# Mutating a minibinder against a DUF4325 domain-containing protein

The starting design is a helical, 72-residue minibinder that lays its second helix against a DUF4325 domain-containing protein from Bacteroidota. All structures and outcomes here are computed predictions, not laboratory measurements.

Target sequence: MDKIIVKVKDFTEYPDARYIEHDSSSGEEFYYNYVKPNFERAINENKQLVVDLDDTAGYASSFLDEAFGNLVYDFSFDIIKLRLQIISNQEPDWIKLILDDIIYIWKEKKEKGLPRKEI

Starting binder: MSEEYERVYKNMERELKRRGLERYARMLKNDFRQFVKRLEKEGIKLSAEELLEKFERYLEDQNPEIYREIRR

Co-folded model of the target and the binder:
Amino acid sequence: MDKIIVKVKDFTEYPDARYIEHDSSSGEEFYYNYVKPNFERAINENKQLVVDLDDTAGYASSFLDEAFGNLVYDFSFDIIKLRLQIISNQEPDWIKLILDDIIYIWKEKKEKGLPRKEI
Amino acid sequence: MSEEYERVYKNMERELKRRGLERYARMLKNDFRQFVKRLEKEGIKLSAEELLEKFERYLEDQNPEIYREIRR
């Protein structure tokens, strides 16, 4: 299966903020301008989206939470599991944090009928 | 990260597990390590009590959603 590759380091070396109003190099900006549109393209072109986390100064969990958790509200959980791949060779725990923790926490939130933002 | 700081984290992790909140442990560990890295970069040393208090404020500011889920 062909791949679309997005590298976080090309967006920011310092992925520390959740929302745009805190920093334009935020997880919110990264989701809406990079992750979402490329994931839509990956679906439409029968490809995988590969997001490469290597070579940044490290990640705030709030950045990763916002950048990837929003997928659950815009796409089905099954398509996310099928078409999203994370590369994080320097810190493999970020793969687990996204795919095993964040995605499931947002899935539970959505299943409870809670709004995406908020609370 | 120093042995003292790791012990502070392990106590927090143990408390999360006791409360049935271990699904947040990996996020908490990541945020704690980023916080400690910032302190080390700035040359700041804290006691274990100060570290826990300041980390709670850091977490409330940087990740209020998870902070609300794990708040006692």

On binder helix 2, Arg23 and Tyr24 rest against target Ile105, Arg26 pairs with target Asp101, and Met27 touches target Leu97 and Ile102. Binder Asn30 and Asp31 hydrogen-bond to target Ser61, while Gln34 lies against target Tyr59. Further along, binder Asn63 and Glu65 meet target Arg18.

Each variant is made from, and compared with, the incumbent, the best design so far. Residues belong to the binder unless labelled as the target's.

1. How does the starting design fare with Arg26 to Glu and Asn30 to Tyr? Result: It probably performs far worse. No reliable pose emerges. Glutamate may repel target Asp101, and tyrosine may be too large for the site where Asn30 bonds to target Tyr59, Ser61 and Trp94.

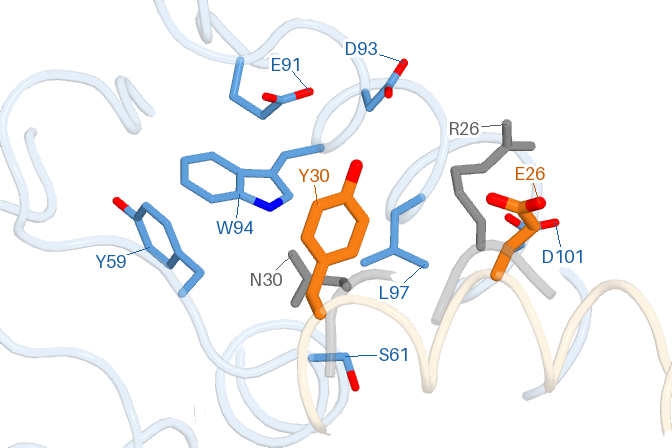
Asn30 to Tyr and Arg26 to Glu, with old side chains gray, new ones orange, and target residues, including Ser61 and Asp101, blue. In every panel, a dashed line is a polar contact in that particular model; only those that persist from model to model count as bonds in the text.

2. Would Asn30 to Phe with Gln62 to Lys make binding weaker or stronger? Result: Much weaker, the prediction says. The binder cannot be placed with confidence. Phenylalanine cannot supply the side-chain hydrogen bonds of Asn30, a plausible cause, although the lysine may contribute.

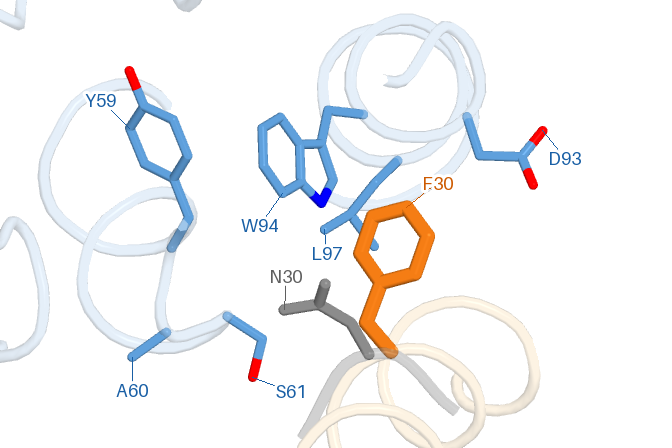
Asn30 to Phe beside target Tyr59, Ser61 and Trp94.

3. Do Arg23 to Lys and Gln34 to Arg make a better or a worse binder? Result: A better one, as modelled. Lys23 keeps the contact with target Ile105 and the salt bridge to target Glu108. Arg34 stays against target Tyr59, bonds to its backbone, touches target Ala60 and adds a salt bridge to target Asp16, which may explain the gain. Elsewhere, Arg33 pairs with target Asp93 and Gln62 loses a backbone hydrogen bond. Both mutations carry forward.

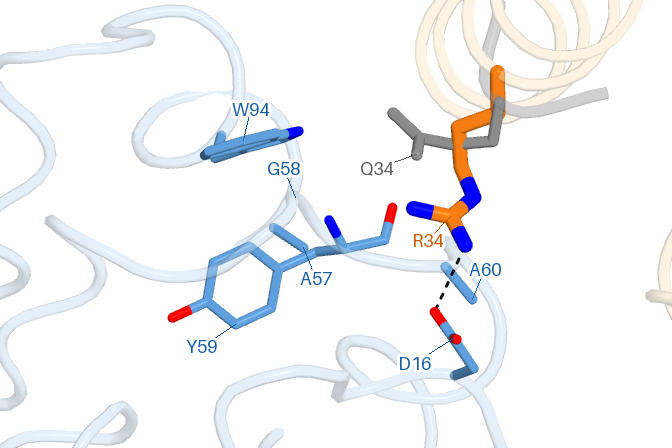
Gln34 to Arg beside target Asp16, Tyr59 and Ala60.

4. Does binding improve with Glu15 to Asp and Asn63 to Asp? Result: Yes, predicted binding improves. Position 15, on helix 1, has no lasting target contact either way. In the loop, Asp63 turns a hydrogen bond with target Arg18 into a salt bridge. That charge match is the likelier cause, though the Arg33 bridge disappears. This variant becomes the incumbent.

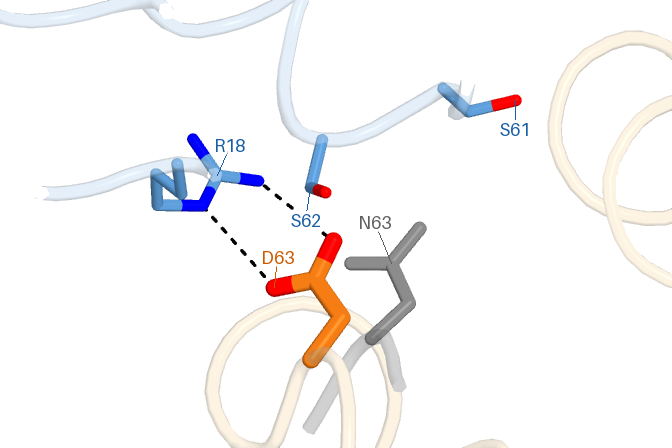
Asn63 to Asp beside target Arg18, Ser61 and Ser62.

5. Is binding lost with Arg26 to Lys and Asp31 to Ser? Result: Yes, computed binding declines sharply. There is no trustworthy pose to inspect. Lysine keeps the charge but lacks arginine's broad, flat tip, and serine may be too short to bond to both the backbone and side chain of target Ser61.

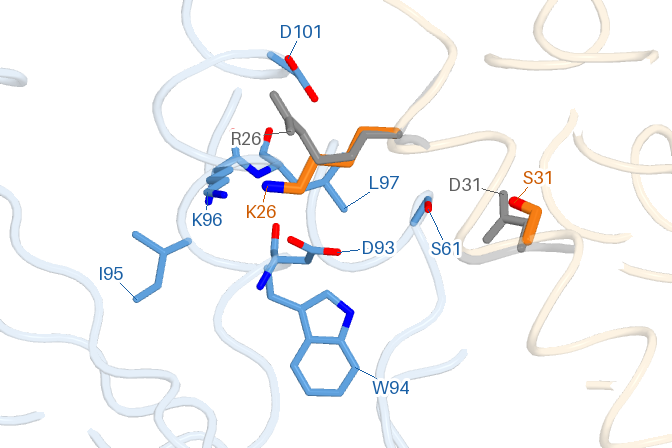
Arg26 to Lys and Asp31 to Ser, laid onto the earlier pose, near target Ser61, Leu97 and Asp101.

6. Do Lys23 to Arg and Arg34 to Met make a weaker binder? Result: Yes, it is predicted to be much weaker. Met34 lies against target Gly58 and Tyr59 but cannot form a salt bridge with target Asp16, which Arg38 takes over. Arg23 holds no steady contact, and Glu65 loses its bond to target Tyr19. Since Arg23 engages the target in the starting design, methionine is the stronger suspect.

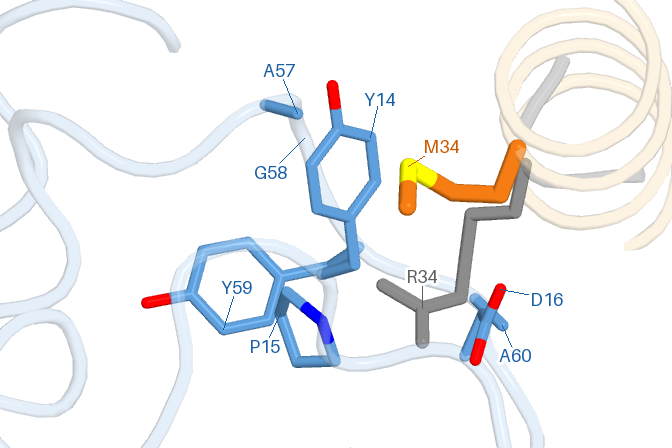
Arg34 to Met near target Asp16, Gly58 and Tyr59, with the old binder laid onto the new pose.

7. How does a variant with Lys23 to Leu and Asp31 to Lys compare with the incumbent? Result: It is expected to fall far short. Its placement is uncertain. Leucine cannot pair with target Glu108, and lysine puts a long, positive side chain where aspartate accepts hydrogen bonds from target Ser61.

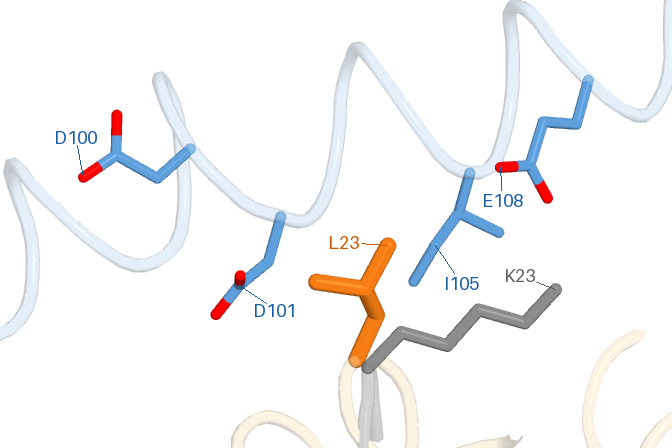
Lys23 to Leu beside target Ile105 and Glu108.

8. Would Lys23 to Tyr with Arg34 to Tyr weaken or strengthen binding? Result: The model has it weakening greatly. Tyr23 touches target Asp101 and Ile105, and Tyr34 hydrogen-bonds to target Asp16, but both salt bridges are gone. Asp63 also comes close to the like-charged target Asp65. Ring packing seems a poor substitute for charge pairing here.

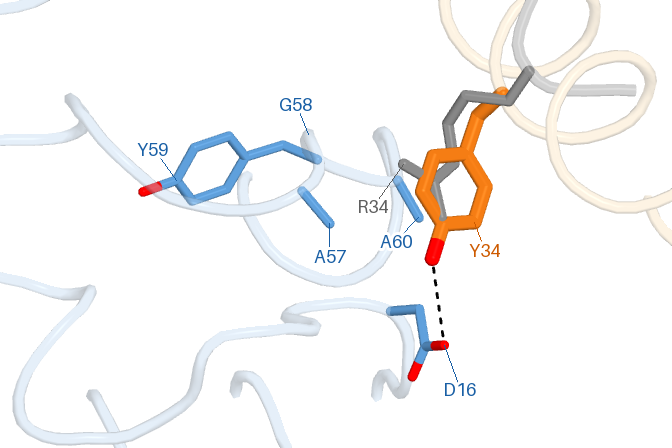
Arg34 to Tyr beside target Asp16, Gly58 and Tyr59.

9. Is the binder better or worse with Asp63 to Phe and Glu65 to Ile? Result: Far worse, by prediction. Phe63 rests on target Ser61 and Ser62, and Ile65 on target Ile119. These contacts apparently fail to repay the lost salt bridge to target Arg18 and hydrogen bond to target Tyr19.

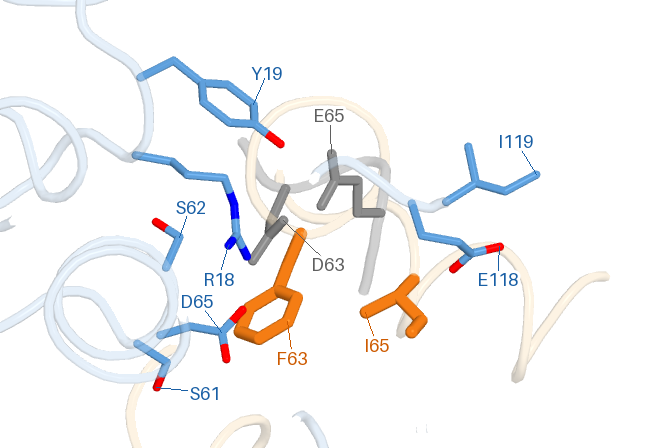
Asp63 to Phe and Glu65 to Ile near target Arg18, Tyr19, Ser62 and Ile119.

10. Do Asp31 to Ser and Asp63 to Arg improve on the incumbent? Result: No, modelled binding drops steeply. No dependable pose is found. Arginine would face target Arg18 with a like charge, and serine may disrupt the bonds to target Ser61.

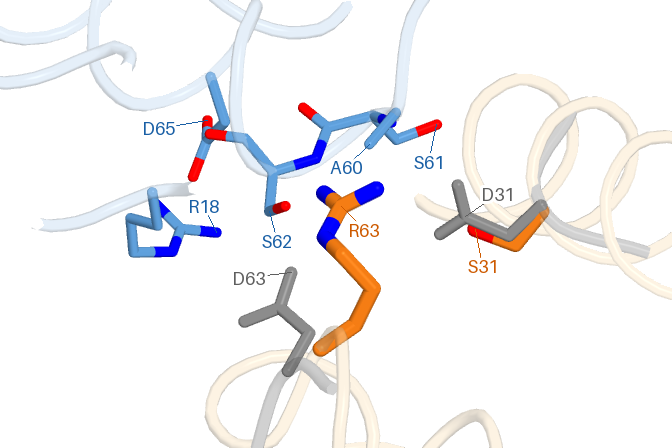
Asp63 to Arg and Asp31 to Ser, laid onto the earlier pose, near target Arg18 and Ser61.

11. Does binding suffer with Arg34 to Phe and Glu65 to Tyr? Result: Yes, predicted binding declines. Phe34 touches target Asp16 without a salt bridge, and Tyr65 leaves target Tyr19 for target Ile105, Lys109 and Lys112. The binder shifts, and Asp31 loses its bond to the backbone of target Ser61. A new bridge from Glu69 to target Lys112 appears insufficient to compensate.

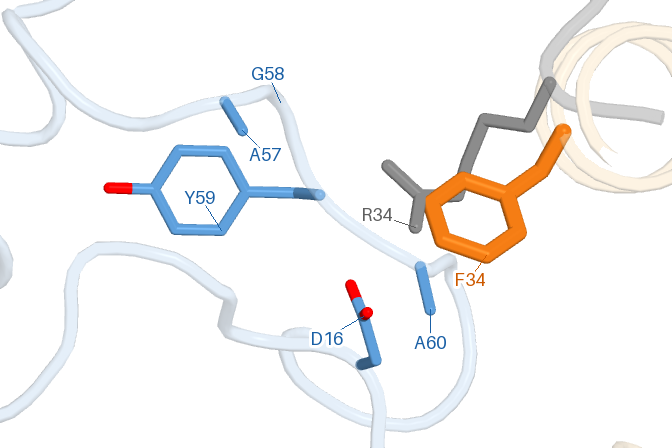
Arg34 to Phe beside target Asp16, Tyr59 and Ala60.

12. Is the binder weaker with Tyr24 to Gln and Arg26 to Leu? Result: Yes, far weaker in the computation. The pose is unresolved, but the mutations remove the ring that meets target Ile105 and the charge that pairs with target Asp101. Either loss could matter.

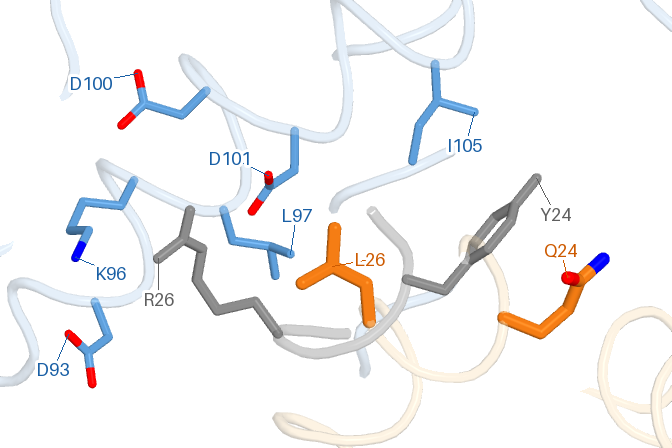
Arg26 to Leu and Tyr24 to Gln near target Leu97, Asp101 and Ile105.

13. What do Asp31 to Phe and Arg34 to Gln do to the design? Result: It probably trails the incumbent by a wide margin. Phe31 touches target Ser61 and Ser62 without aspartate's hydrogen bonds. Gln34 bonds to the backbone of target Tyr59 but gives up the bridge to target Asp16. Contact alone seems not to replace these polar pairings.

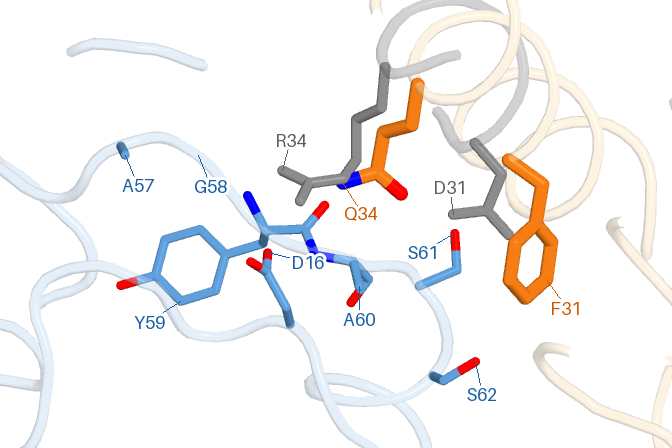
Arg34 to Gln and Asp31 to Phe near target Asp16, Tyr59 and Ser61.

14. Would binding be weaker or stronger with Arg26 to Tyr and Asn30 to His? Result: Much weaker, as predicted. In a shifted pose, Tyr26 bonds to target Asp65 instead of pairing with target Asp101. His30 meets target Asp93 and Leu97, with none of asparagine's hydrogen bonds. Lys23 and Tyr24 lose their contacts too, suggesting that the rings do not fit the original arrangement.

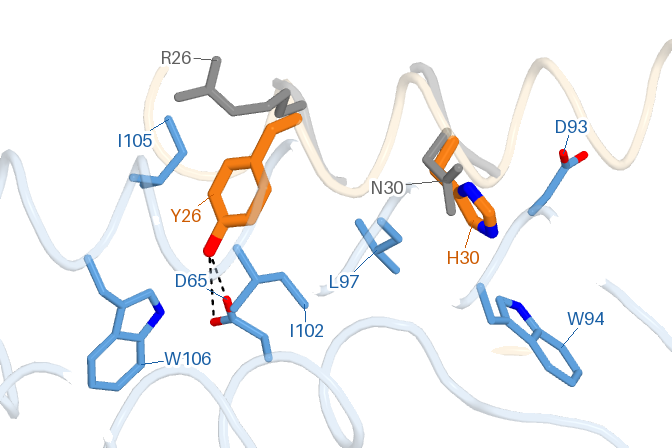
Arg26 to Tyr and Asn30 to His near target Asp65, Asp93 and Leu97, with the old binder laid onto the new pose.

15. Do Met27 to Ala and Arg34 to Ser yield a better or a worse binder? Result: A far worse one is expected. Ala27 keeps the backbone hydrogen bond to target Ser61 but no longer reaches target Leu97 or Ile102. Ser34 only grazes target Tyr59 and makes no bridge to target Asp16. Both positions may need a long side chain.

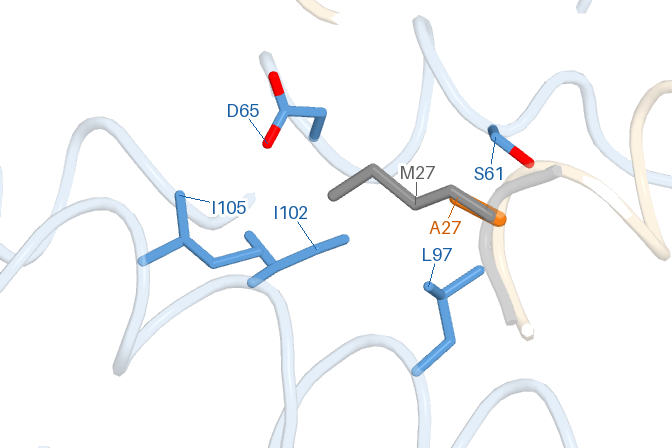
Met27 to Ala beside target Ser61, Leu97 and Ile102.

16. Is binding improved by Tyr24 to Glu and Asp31 to Lys? Result: No, computed binding falls heavily. The model settles on no convincing pose. Glutamate is presumably a poor partner for the hydrophobic target Ile105, and lysine cannot accept hydrogen bonds as Asp31 does.

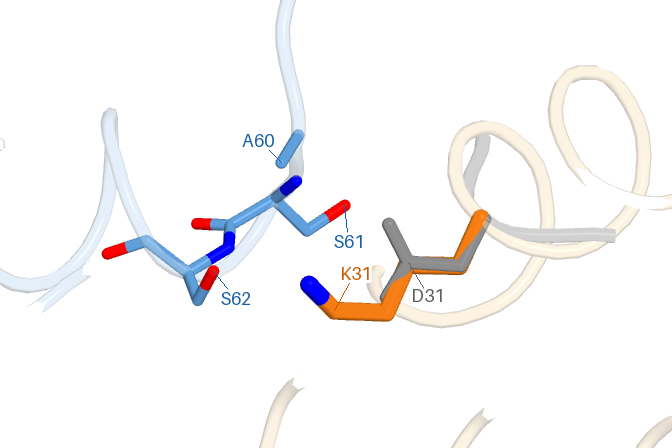
Asp31 to Lys, laid onto the earlier pose, beside target Ala60, Ser61 and Ser62.

17. Is binding lost with Tyr9 to Leu and Leu28 to Val? Result: No, a gain is predicted. Neither position 9, on helix 1, nor position 28, on helix 2, steadily contacts the target before or after. Lys29 gains a salt bridge to target Asp93, perhaps through altered packing within the binder, but the contacts offer no direct explanation. Both mutations join the incumbent.

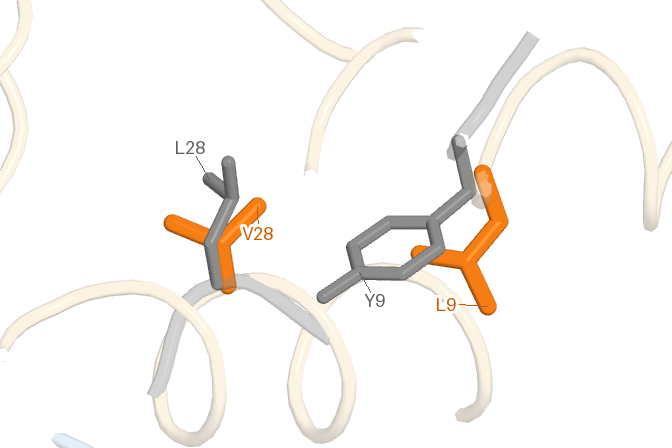
Tyr9 to Leu and Leu28 to Val, with no target residue close enough to draw.

18. Do Arg26 to Gln and Glu65 to Leu weaken the binder? Result: Yes, it is modelled as weaker. Gln26 still touches target Asp101 but loses the salt bridge and the contacts with target Lys96 and Leu97. Leu65 merely rests on target Arg18, whereas the incumbent's Glu65 pairs with it and bonds to target Tyr19. The Lys29 bridge also goes, so lost charge pairing is a likely cause.

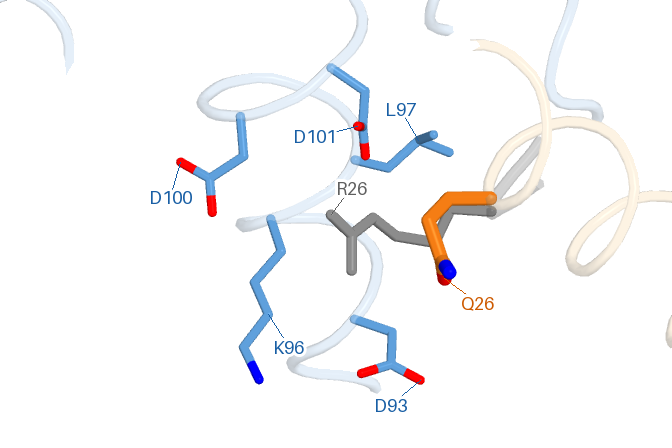
Arg26 to Gln beside target Lys96, Leu97 and Asp101.

19. How does the design perform with Met27 to Phe and Asn30 to Arg? Result: It is predicted to lag far behind the incumbent. With no secure pose, the cause is uncertain. A rigid ring may not fit where flexible methionine does, and arginine may overcrowd the site by target Ser61 and Trp94.

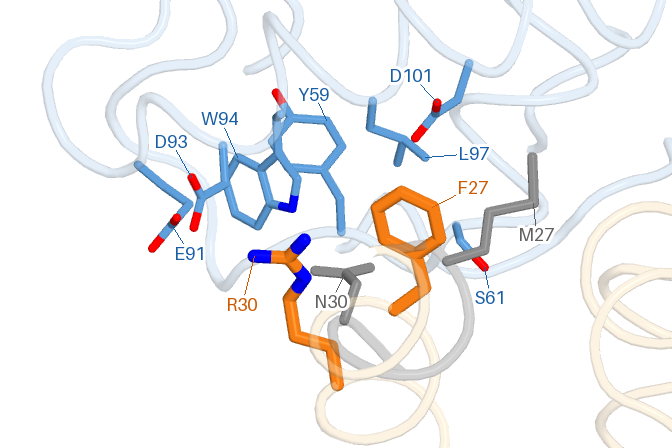
Asn30 to Arg and Met27 to Phe near target Ser61, Trp94 and Leu97.

The best design overall is variant 17, predicted to bind far better than the start. It carries Tyr9 to Leu, Glu15 to Asp, Arg23 to Lys, Leu28 to Val, Gln34 to Arg and Asn63 to Asp.

Final binder: MSEEYERVLKNMERDLKRRGLEKYARMVKNDFRRFVKRLEKEGIKLSAEELLEKFERYLEDQDPEIYREIRR

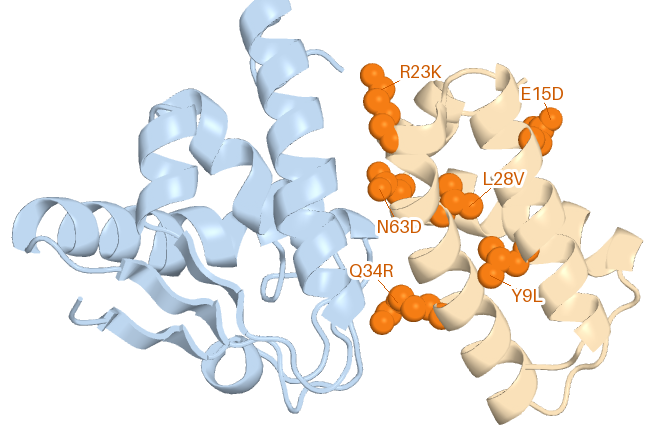
The whole final complex, with the target pale blue, the binder pale orange and side chains that differ from the start as orange spheres.

Against this target, the predictions favor compact polar side chains at the center of the interface: Asn30 and Asp31, hydrogen-bonding around target Ser61. Beside them, Met27 covers target Leu97 and Ile102, and Tyr24 covers target Ile105. Positive charges along helix 2 meet the target's acids, with Lys23, Arg26, Lys29 and Arg34 pairing with target Glu108, Asp101, Asp93 and Asp16, respectively. Acidic side chains are favored at positions 63 and 65, facing target Arg18 and Tyr19.

Because every variant changes two residues, these individual preferences remain inferences. Taken together, the predictions disfavor bulky residues at position 30, replacing Arg26 or Asp31, alanine or a ring at 27, neutral residues at 34, and hydrophobic or positive replacements in the acidic pair at 63 and 65.